Fitting a nanobody to an exposed strand of an archaeal Hsp20 protein

An exposed beta strand poses a mixed chemical problem: its backbone needs hydrogen-bond partners, while the side chains around it range from oily to charged. The site here, on an Hsp20/alpha crystallin family protein from Halobacteria, combines strands, a short helix and nearby loops. The binder is a 113-residue nanobody that meets it with all three binding loops, CDR1, CDR2 and CDR3. Every structure and binding effect described here is computed, and none is measured.

Target sequence: MPSTAPQTFSLPTRVVHEPEADRFSVVVETRGATLEDITVAVGSQTIRLEVDGLMQHVDEFVPPSPERSFGDDRQAHYHNGILTISVETVPRRD

Starting nanobody: QVQLQESGGGLVQPGGSLRLSCAASGTISLFNEMGWYRQAPGKERELVASITRGGRATYAESVEGRFTISRDNVKNTLYLQMNSLKPEDTAMYYCRDEFLGSWGQGTQVTVSS

Structure prediction before any mutation:
Amino acid sequence: MPSTAPQTFSLPTRVVHEPEADRFSVVVETRGATLEDITVAVGSQTIRLEVDGLMQHVDEFVPPSPERSFGDDRQAHYHNGILTISVETVPRRD
Amino acid sequence: QVQLQESGGGLVQPGGSLRLSCAASGTISLFNEMGWYRQAPGKERELVASITRGGRATYAESVEGRFTISRDNVKNTLYLQMNSLKPEDTAMYYCRDEFLGSWGQGTQVTVSS
Repeated sequence: MPSTAPQTFSLPTRVVHEPEADRFSVVVETRGATLEDITVAVGSQTIRLEVDGLMQHVDEFVPPSPERSFGDDRQAHYHNGILTISVETVPRRD
Repeated sequence: QVQLQESGGGLVQPGGSLRLSCAASGTISLFNEMGWYRQAPGKERELVASITRGGRATYAESVEGRFTISRDNVKNTLYLQMNSLKPEDTAMYYCRDEFLGSWGQGTQVTVSS
């Protein structure tokens, strides 16, 4: 297992999985980050979030089960310091 | 959806330089990380460099110090400055929007004497 860094900093985050809608959502309070401080990358097995405010903050989110992957329908919204990332989940294909 | 179009590839001698561009159009994400990848014949596509929206760059070890990634968020254009090119850099180069998962069509870089 990879070790965590001793100085990890977590932003308040809520994960919402809606299996009947095939949606996976992450809601993050960024503590007032600007738009240019926020970067999101989505792979089939990871959502990676970086927030580069006073401290760099990096989080990763995985699909809700080993049989699912993140799909191509991807949206993100930022309003009043709240970042919402919404991604389709699809059956995993290897 | 986003459309990505690479340009700037070509034939160059060892030690030469090229600058690649990737123009993004259509639906453009405000939060995207962007990346350059390359694929040589018979090899797997590999990450060359990536850049956050705020400009923080990460490089593959094999290109660090020779390549520079940059982006212009007003023009929605991604760049790769490639200096001190080696024959091992010969590949098809692709840009990618890391949020949307979209790829460009690629631009060929060939380094030979």

Numbering runs sequentially along each chain, with no antibody scheme applied. Mutations are always in the nanobody, and each round is compared with the template, the best design up to that point.

Round 1. What is the expected effect of Glu98Ile on binding?

Prediction: Expected to diminish binding sharply. In the template, Glu98 of CDR3 makes a backbone-to-backbone hydrogen bond with target Val42. With isoleucine, the nanobody has no reliable modelled position on the target. The bond does not involve the side chain, so any effect on it would be indirect; perhaps a branch so near the backbone reshapes the loop. The template is unchanged.

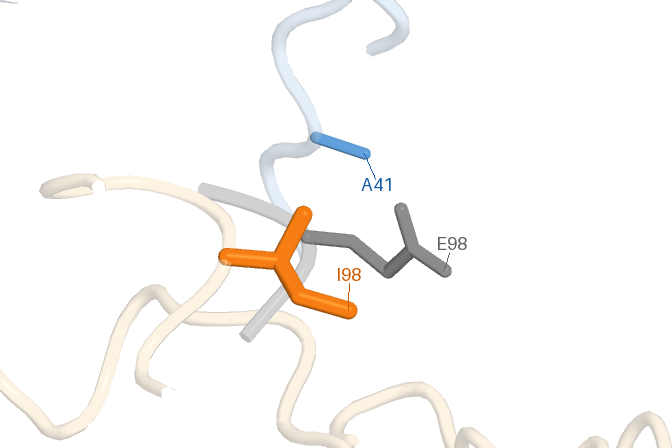
Glu98Ile near target Ala41, with the old side chain gray, the new one orange and target residues blue, as in all the close-ups. These views use one predicted model apiece and draw its polar contacts as dashes; the text counts only contacts that most of the models share.

Round 2. What is the likely effect of Leu30Ile together with Gly54Asp?

Prediction: Likely a large loss in binding. Leu30 in CDR1 rests against target Leu35, and Gly54 in CDR2 grazes target Glu36. The double mutant finds no convincing placement and is dropped. An aspartate beside that glutamate could be repelled, but the two mutations cannot be judged separately.

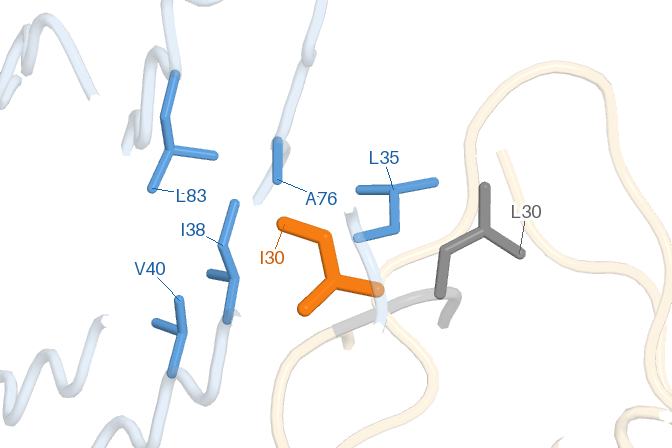
Leu30Ile with target Leu35, Ile38, Val40, Ala76 and Leu83.

Round 3. Should Arg53Val be kept or cut, or does it make no difference?

Prediction: Keep; modelled binding improves greatly. Arg53 in CDR2 has a hydrogen bond to target Thr39 involving the backbone. Valine preserves it and adds packing against both Thr39 and target Glu36. A compact side chain seems to sit more snugly here than a long, flexible one, even though a positive charge is lost near an acid. This variant becomes the template.

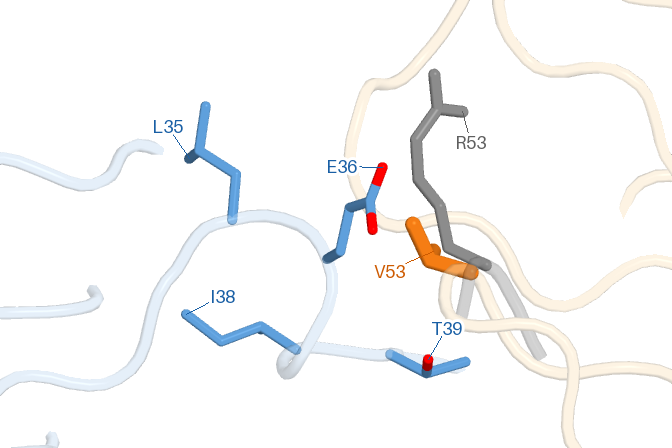
Arg53Val with target Leu35, Glu36, Ile38 and Thr39.

Round 4. True or false: the Phe99Leu variant binds less tightly than the template.

Prediction: True, it is expected to bind far less tightly. Phe99 in CDR3 lies against target Val40, Val42, Arg74, Gln75 and Ala76, with a backbone hydrogen bond to Arg74. Leucine leaves the complex without a dependable model. It is still hydrophobic, but probably too small to bridge the two strands as the flat ring does. Phe99 stays.

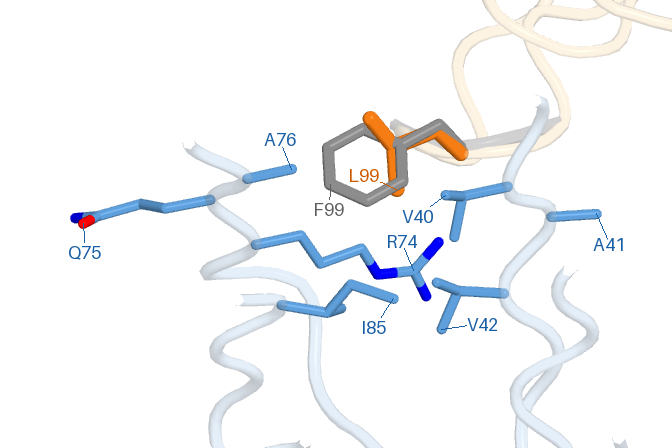
Phe99Leu, laid onto the template's pose, with target Val40, Ala41, Val42, Arg74, Gln75, Ala76 and Ile85.

Round 5. Is the Leu100Val variant better, worse or a tie?

Prediction: Worse, by a wide margin. Leu100 in CDR3 only brushes target Arg74, yet with valine the binding arrangement becomes uncertain. So faint a contact does not explain the result. Leucine may help hold the loop that presents Phe99, and it is retained.

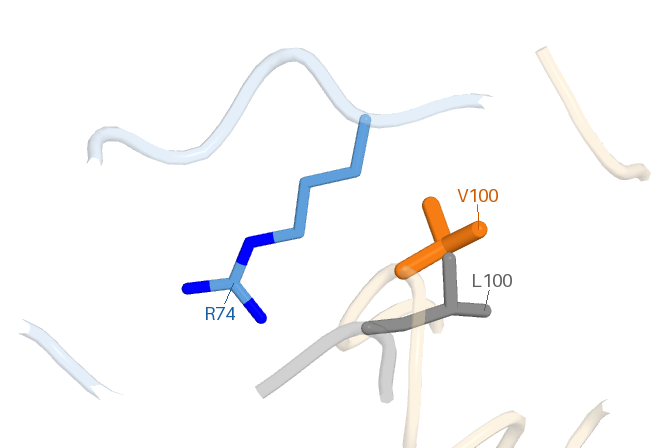
Leu100Val beside target Arg74.

Round 6. What, if anything, would Leu30Arg do to the strength of binding?

Prediction: Probably strengthen it. In the current template, Leu30 no longer has a consistent contact with the target, and arginine makes only a light one with target Leu35. That hardly accounts for the gain. A positive charge may suit this acidic protein, though no salt bridge appears. Arg30 joins Val53 in the template.

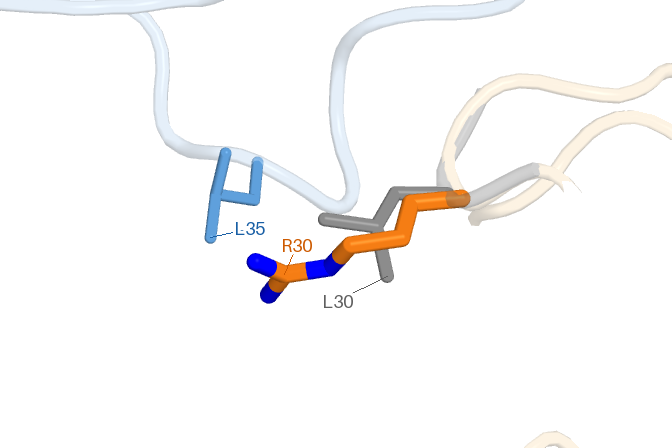
Leu30Arg beside target Leu35.

Round 7. How is Phe99Ile expected to affect binding?

Prediction: Expected to diminish it severely. The ring's packing between target Val40, Val42 and the Arg74 to Ala76 stretch gives way to a complex with no settled geometry. Isoleucine and leucine, with the same volume but different branching, both fall short, which suggests that the ring's size and flatness matter. The mutation is discarded.

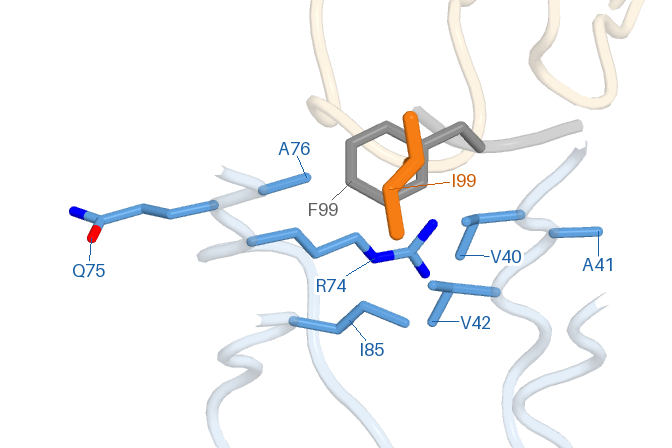
Phe99Ile with target Val40, Ala41, Val42, Arg74, Gln75, Ala76 and Ile85.

Round 8. What is the likely effect of Phe31Lys?

Prediction: Likely a major loss in binding. Phe31 in CDR1 nestles among target Leu35, Ile38, Ala76 and Tyr78, while its backbone pairs with that of target Val40. The lysine variant cannot be placed with confidence. Swapping a ring for a thin, charged chain in these mostly nonpolar surroundings would plausibly cost both packing and hydration. Phe31 remains.

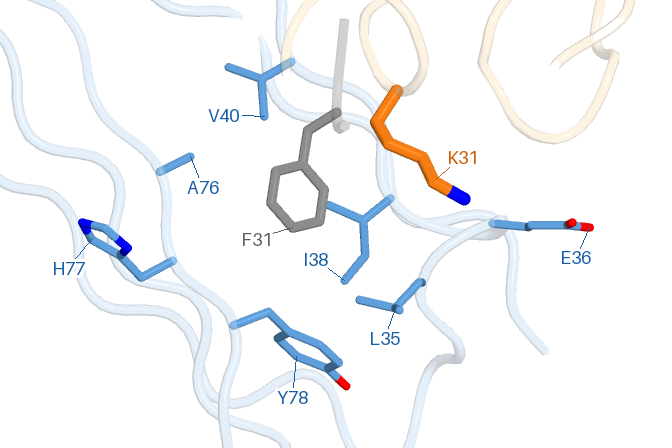
Phe31Lys, laid onto the template's pose, with target Leu35, Glu36, Ile38, Val40, Ala76, His77 and Tyr78.

Round 9. What is the call on Gly101Asn: keep, cut or indifferent?

Prediction: Cut; computed binding worsens. Gly101 in CDR3 makes glancing contact with target Arg74, whereas asparagine forms a hydrogen bond to target Asp72. The new contact does not explain a loss. An exposed hydrogen bond often earns little because it competes with water, and the loop may prefer glycine's backbone freedom.

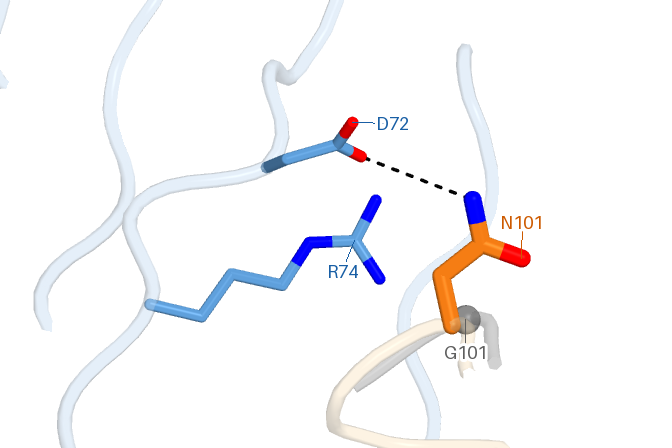
Gly101Asn with target Asp72 and Arg74.

Round 10. True or false: the Gly54Phe variant binds less tightly than the template.

Prediction: True, and the modelled drop is large. In this template, Gly54 shares a backbone-to-backbone hydrogen bond with target Glu36. With phenylalanine, no trustworthy complex emerges. Such a close approach to the target's short helix may leave little room for a side chain, or may need a backbone shape that comes easily only to glycine. Gly54 is kept.

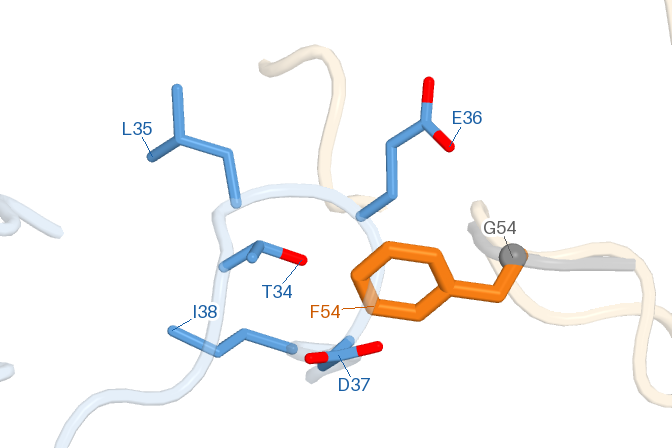
Gly54Phe, laid onto the template's pose, with target Thr34, Leu35, Glu36, Asp37 and Ile38.

Round 11. Is the variant carrying Phe31Asn and Val53Pro better, worse or a tie?

Prediction: Much worse. The template has Phe31 in its nonpolar patch and Val53 against target Glu36 and Thr39; the variant has no credible fit. Asparagine is small and polar, while proline restricts the backbone and lacks the amide hydrogen, which could upset the bond to Thr39. Either might be responsible, and neither goes forward.

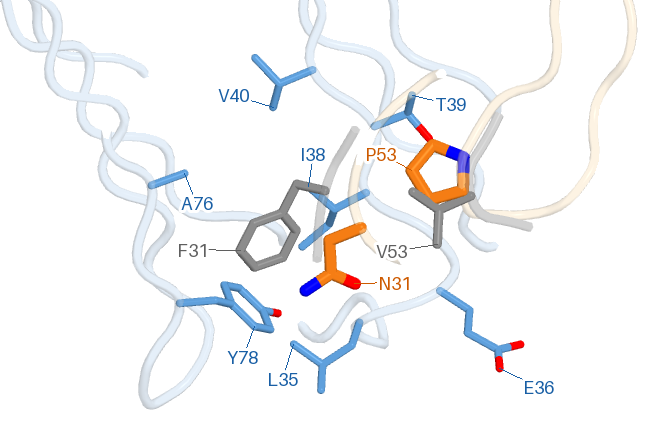
Phe31Asn and Val53Pro, laid onto the template's pose, with target Leu35, Glu36, Ile38, Thr39, Val40, Ala76 and Tyr78.

Round 12. What would Glu98Val combined with Leu100Pro do to binding?

Prediction: Probably weaken it a great deal. Glu98 now leans on target Ala41 as well as pairing with the backbone of target Val42, and Leu100 skims target Arg74. With both replaced, the modelled docking is unreliable. The mutations flank Phe99 and could distort its loop, consistent with the earlier losses at both positions, but their shares are unknown. The template stands.

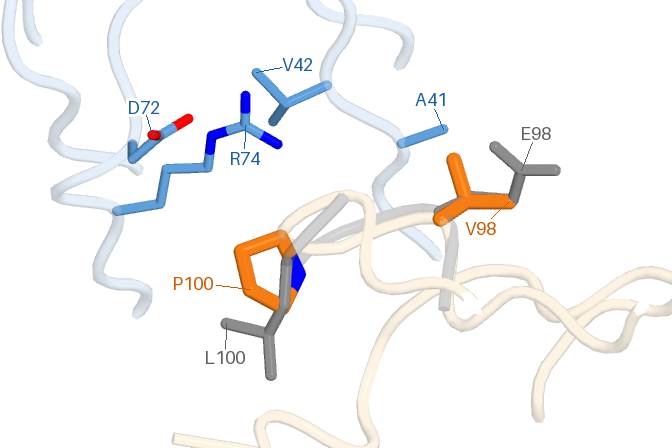
Glu98Val and Leu100Pro, laid onto the template's pose, with target Ala41, Val42, Asp72 and Arg74.

Round 13. What effect on binding is expected from Thr52Ile?

Prediction: Expected to diminish binding substantially. Thr52 in CDR2 presses against target Thr39, and isoleucine does the same, so the contacts offer no explanation. Threonine's hydroxyl may support the loop, or its smaller, more polar side chain may be better suited to the neighborhood of target Glu50 and Asp52. Threonine stays.

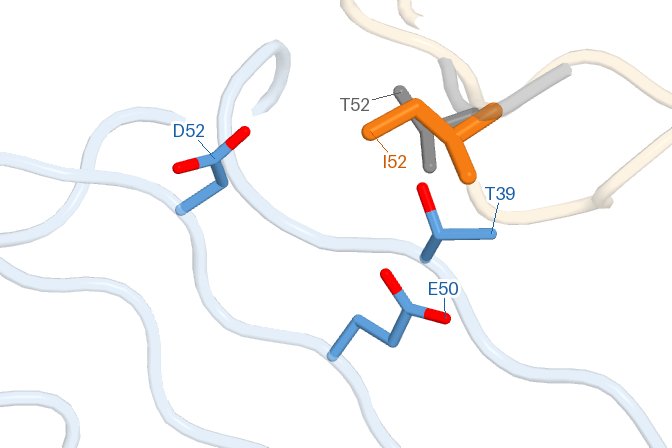
Thr52Ile with target Thr39, Glu50 and Asp52.

Round 14. What is the likely result of Phe99Tyr?

Prediction: Likely a steep loss in binding. Tyrosine adds just a hydroxyl to the ring that spans target Val40, Val42 and Arg74 to Ala76, yet the model no longer settles on a binding mode. The hydroxyl may be crowded or lack a partner. Taken with leucine and isoleucine, this suggests a close fit to phenylalanine's shape and nonpolar character, so Phe99 is retained.

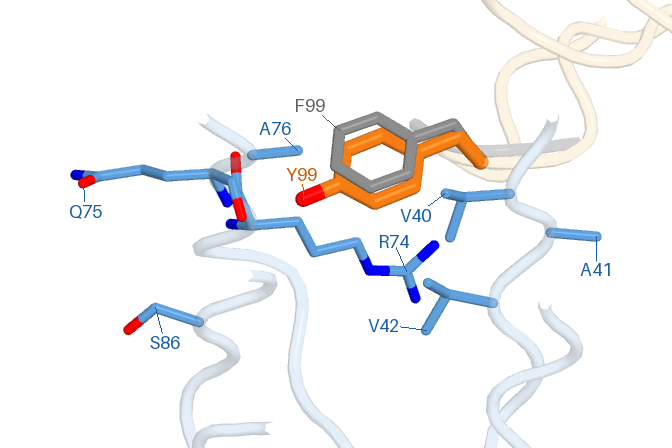
Phe99Tyr, laid onto the template's pose, with target Val40, Ala41, Val42, Arg74, Gln75, Ala76 and Ser86.

Round 15. Keep, cut or indifferent: Phe31Tyr with Gly54Leu?

Prediction: Cut; expected binding falls heavily. Neither Phe31's packing nor Gly54's backbone bond to target Glu36 can be confirmed in the variant, whose position is left in doubt. Every variant with a side chain at position 54 has fared badly, so leucine could be enough to cause this. Whether tyrosine alone is tolerated at 31 remains open.

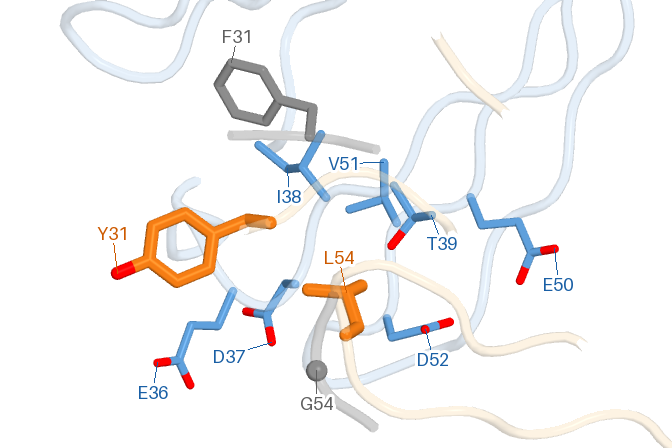
Phe31Tyr and Gly54Leu, laid onto the template's pose, with target Glu36, Asp37, Ile38, Thr39, Glu50, Val51 and Asp52.

Round 16. True or false: the variant with Asn32Ser and Glu33Leu binds less tightly than the template.

Prediction: False; it is expected to bind more tightly. In CDR1, Ser32 touches target Thr39 and Val40 as lightly as asparagine does. Leu33 keeps glutamate's packing on target Thr39 and Ala41 and its backbone pairing with Val40. It gives up a salt bridge to target Arg48, but also removes a negative charge close to target Glu50. That trade may be favorable, although the gain can only be assigned to the pair. Both mutations enter the template.

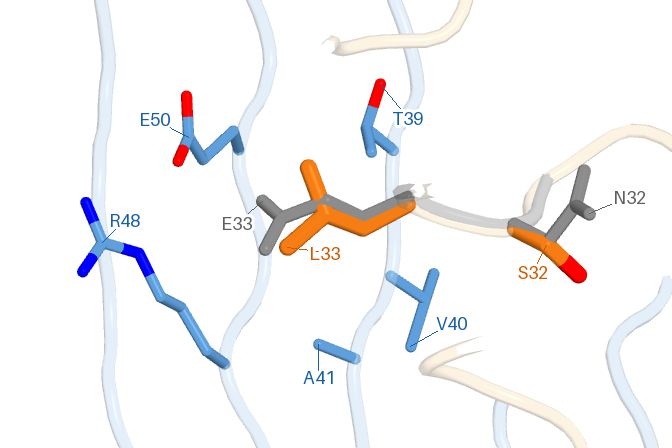
Glu33Leu and Asn32Ser with target Thr39, Val40, Ala41, Arg48 and Glu50.

The best design overall carries Leu30Arg, Asn32Ser, Glu33Leu and Arg53Val. It is predicted to bind far better than the starting nanobody, and its interface is modelled with confidence.

Final nanobody: QVQLQESGGGLVQPGGSLRLSCAASGTISRFSLMGWYRQAPGKERELVASITVGGRATYAESVEGRFTISRDNVKNTLYLQMNSLKPEDTAMYYCRDEFLGSWGQGTQVTVSS

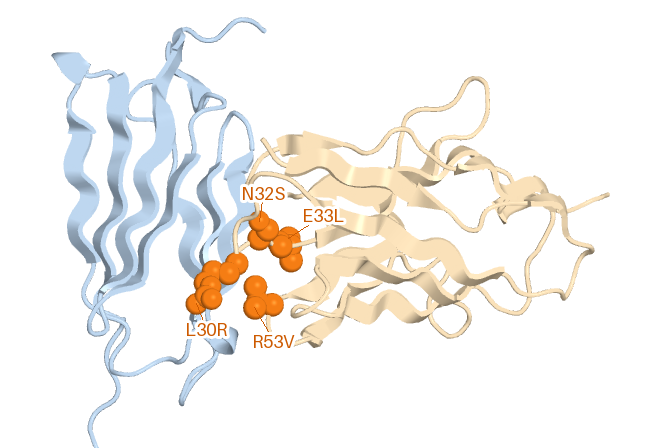
The whole final complex, with the target pale blue, the nanobody pale orange and the side chains that differ from the start as orange spheres.

For this target, the predictions favor two phenylalanine anchors: nanobody Phe31 among target Leu35, Ile38, Ala76 and Tyr78, and nanobody Phe99 across target Val40, Val42 and Arg74 to Ala76. Backbone hydrogen bonds line up the rest, joining nanobody Leu33, Gly54 and Glu98 to target Val40, Glu36 and Val42, respectively. Nanobody Arg56, never mutated here, forms salt bridges with target Glu50 and Asp52.

Around target Thr39, the favored nanobody residues are threonine at 52, compact valine at 53 and leucine at 33, the last tested only with Ser32. Arginine is preferred to leucine at the peripheral position 30. The predictions argue against smaller aliphatic side chains or tyrosine at 99, lysine at 31, isoleucine at 52 and added bulk at 54. They also favor keeping Glu98, Leu100 and Gly101, since CDR3 appears sensitive to change even where its contact with the target is light.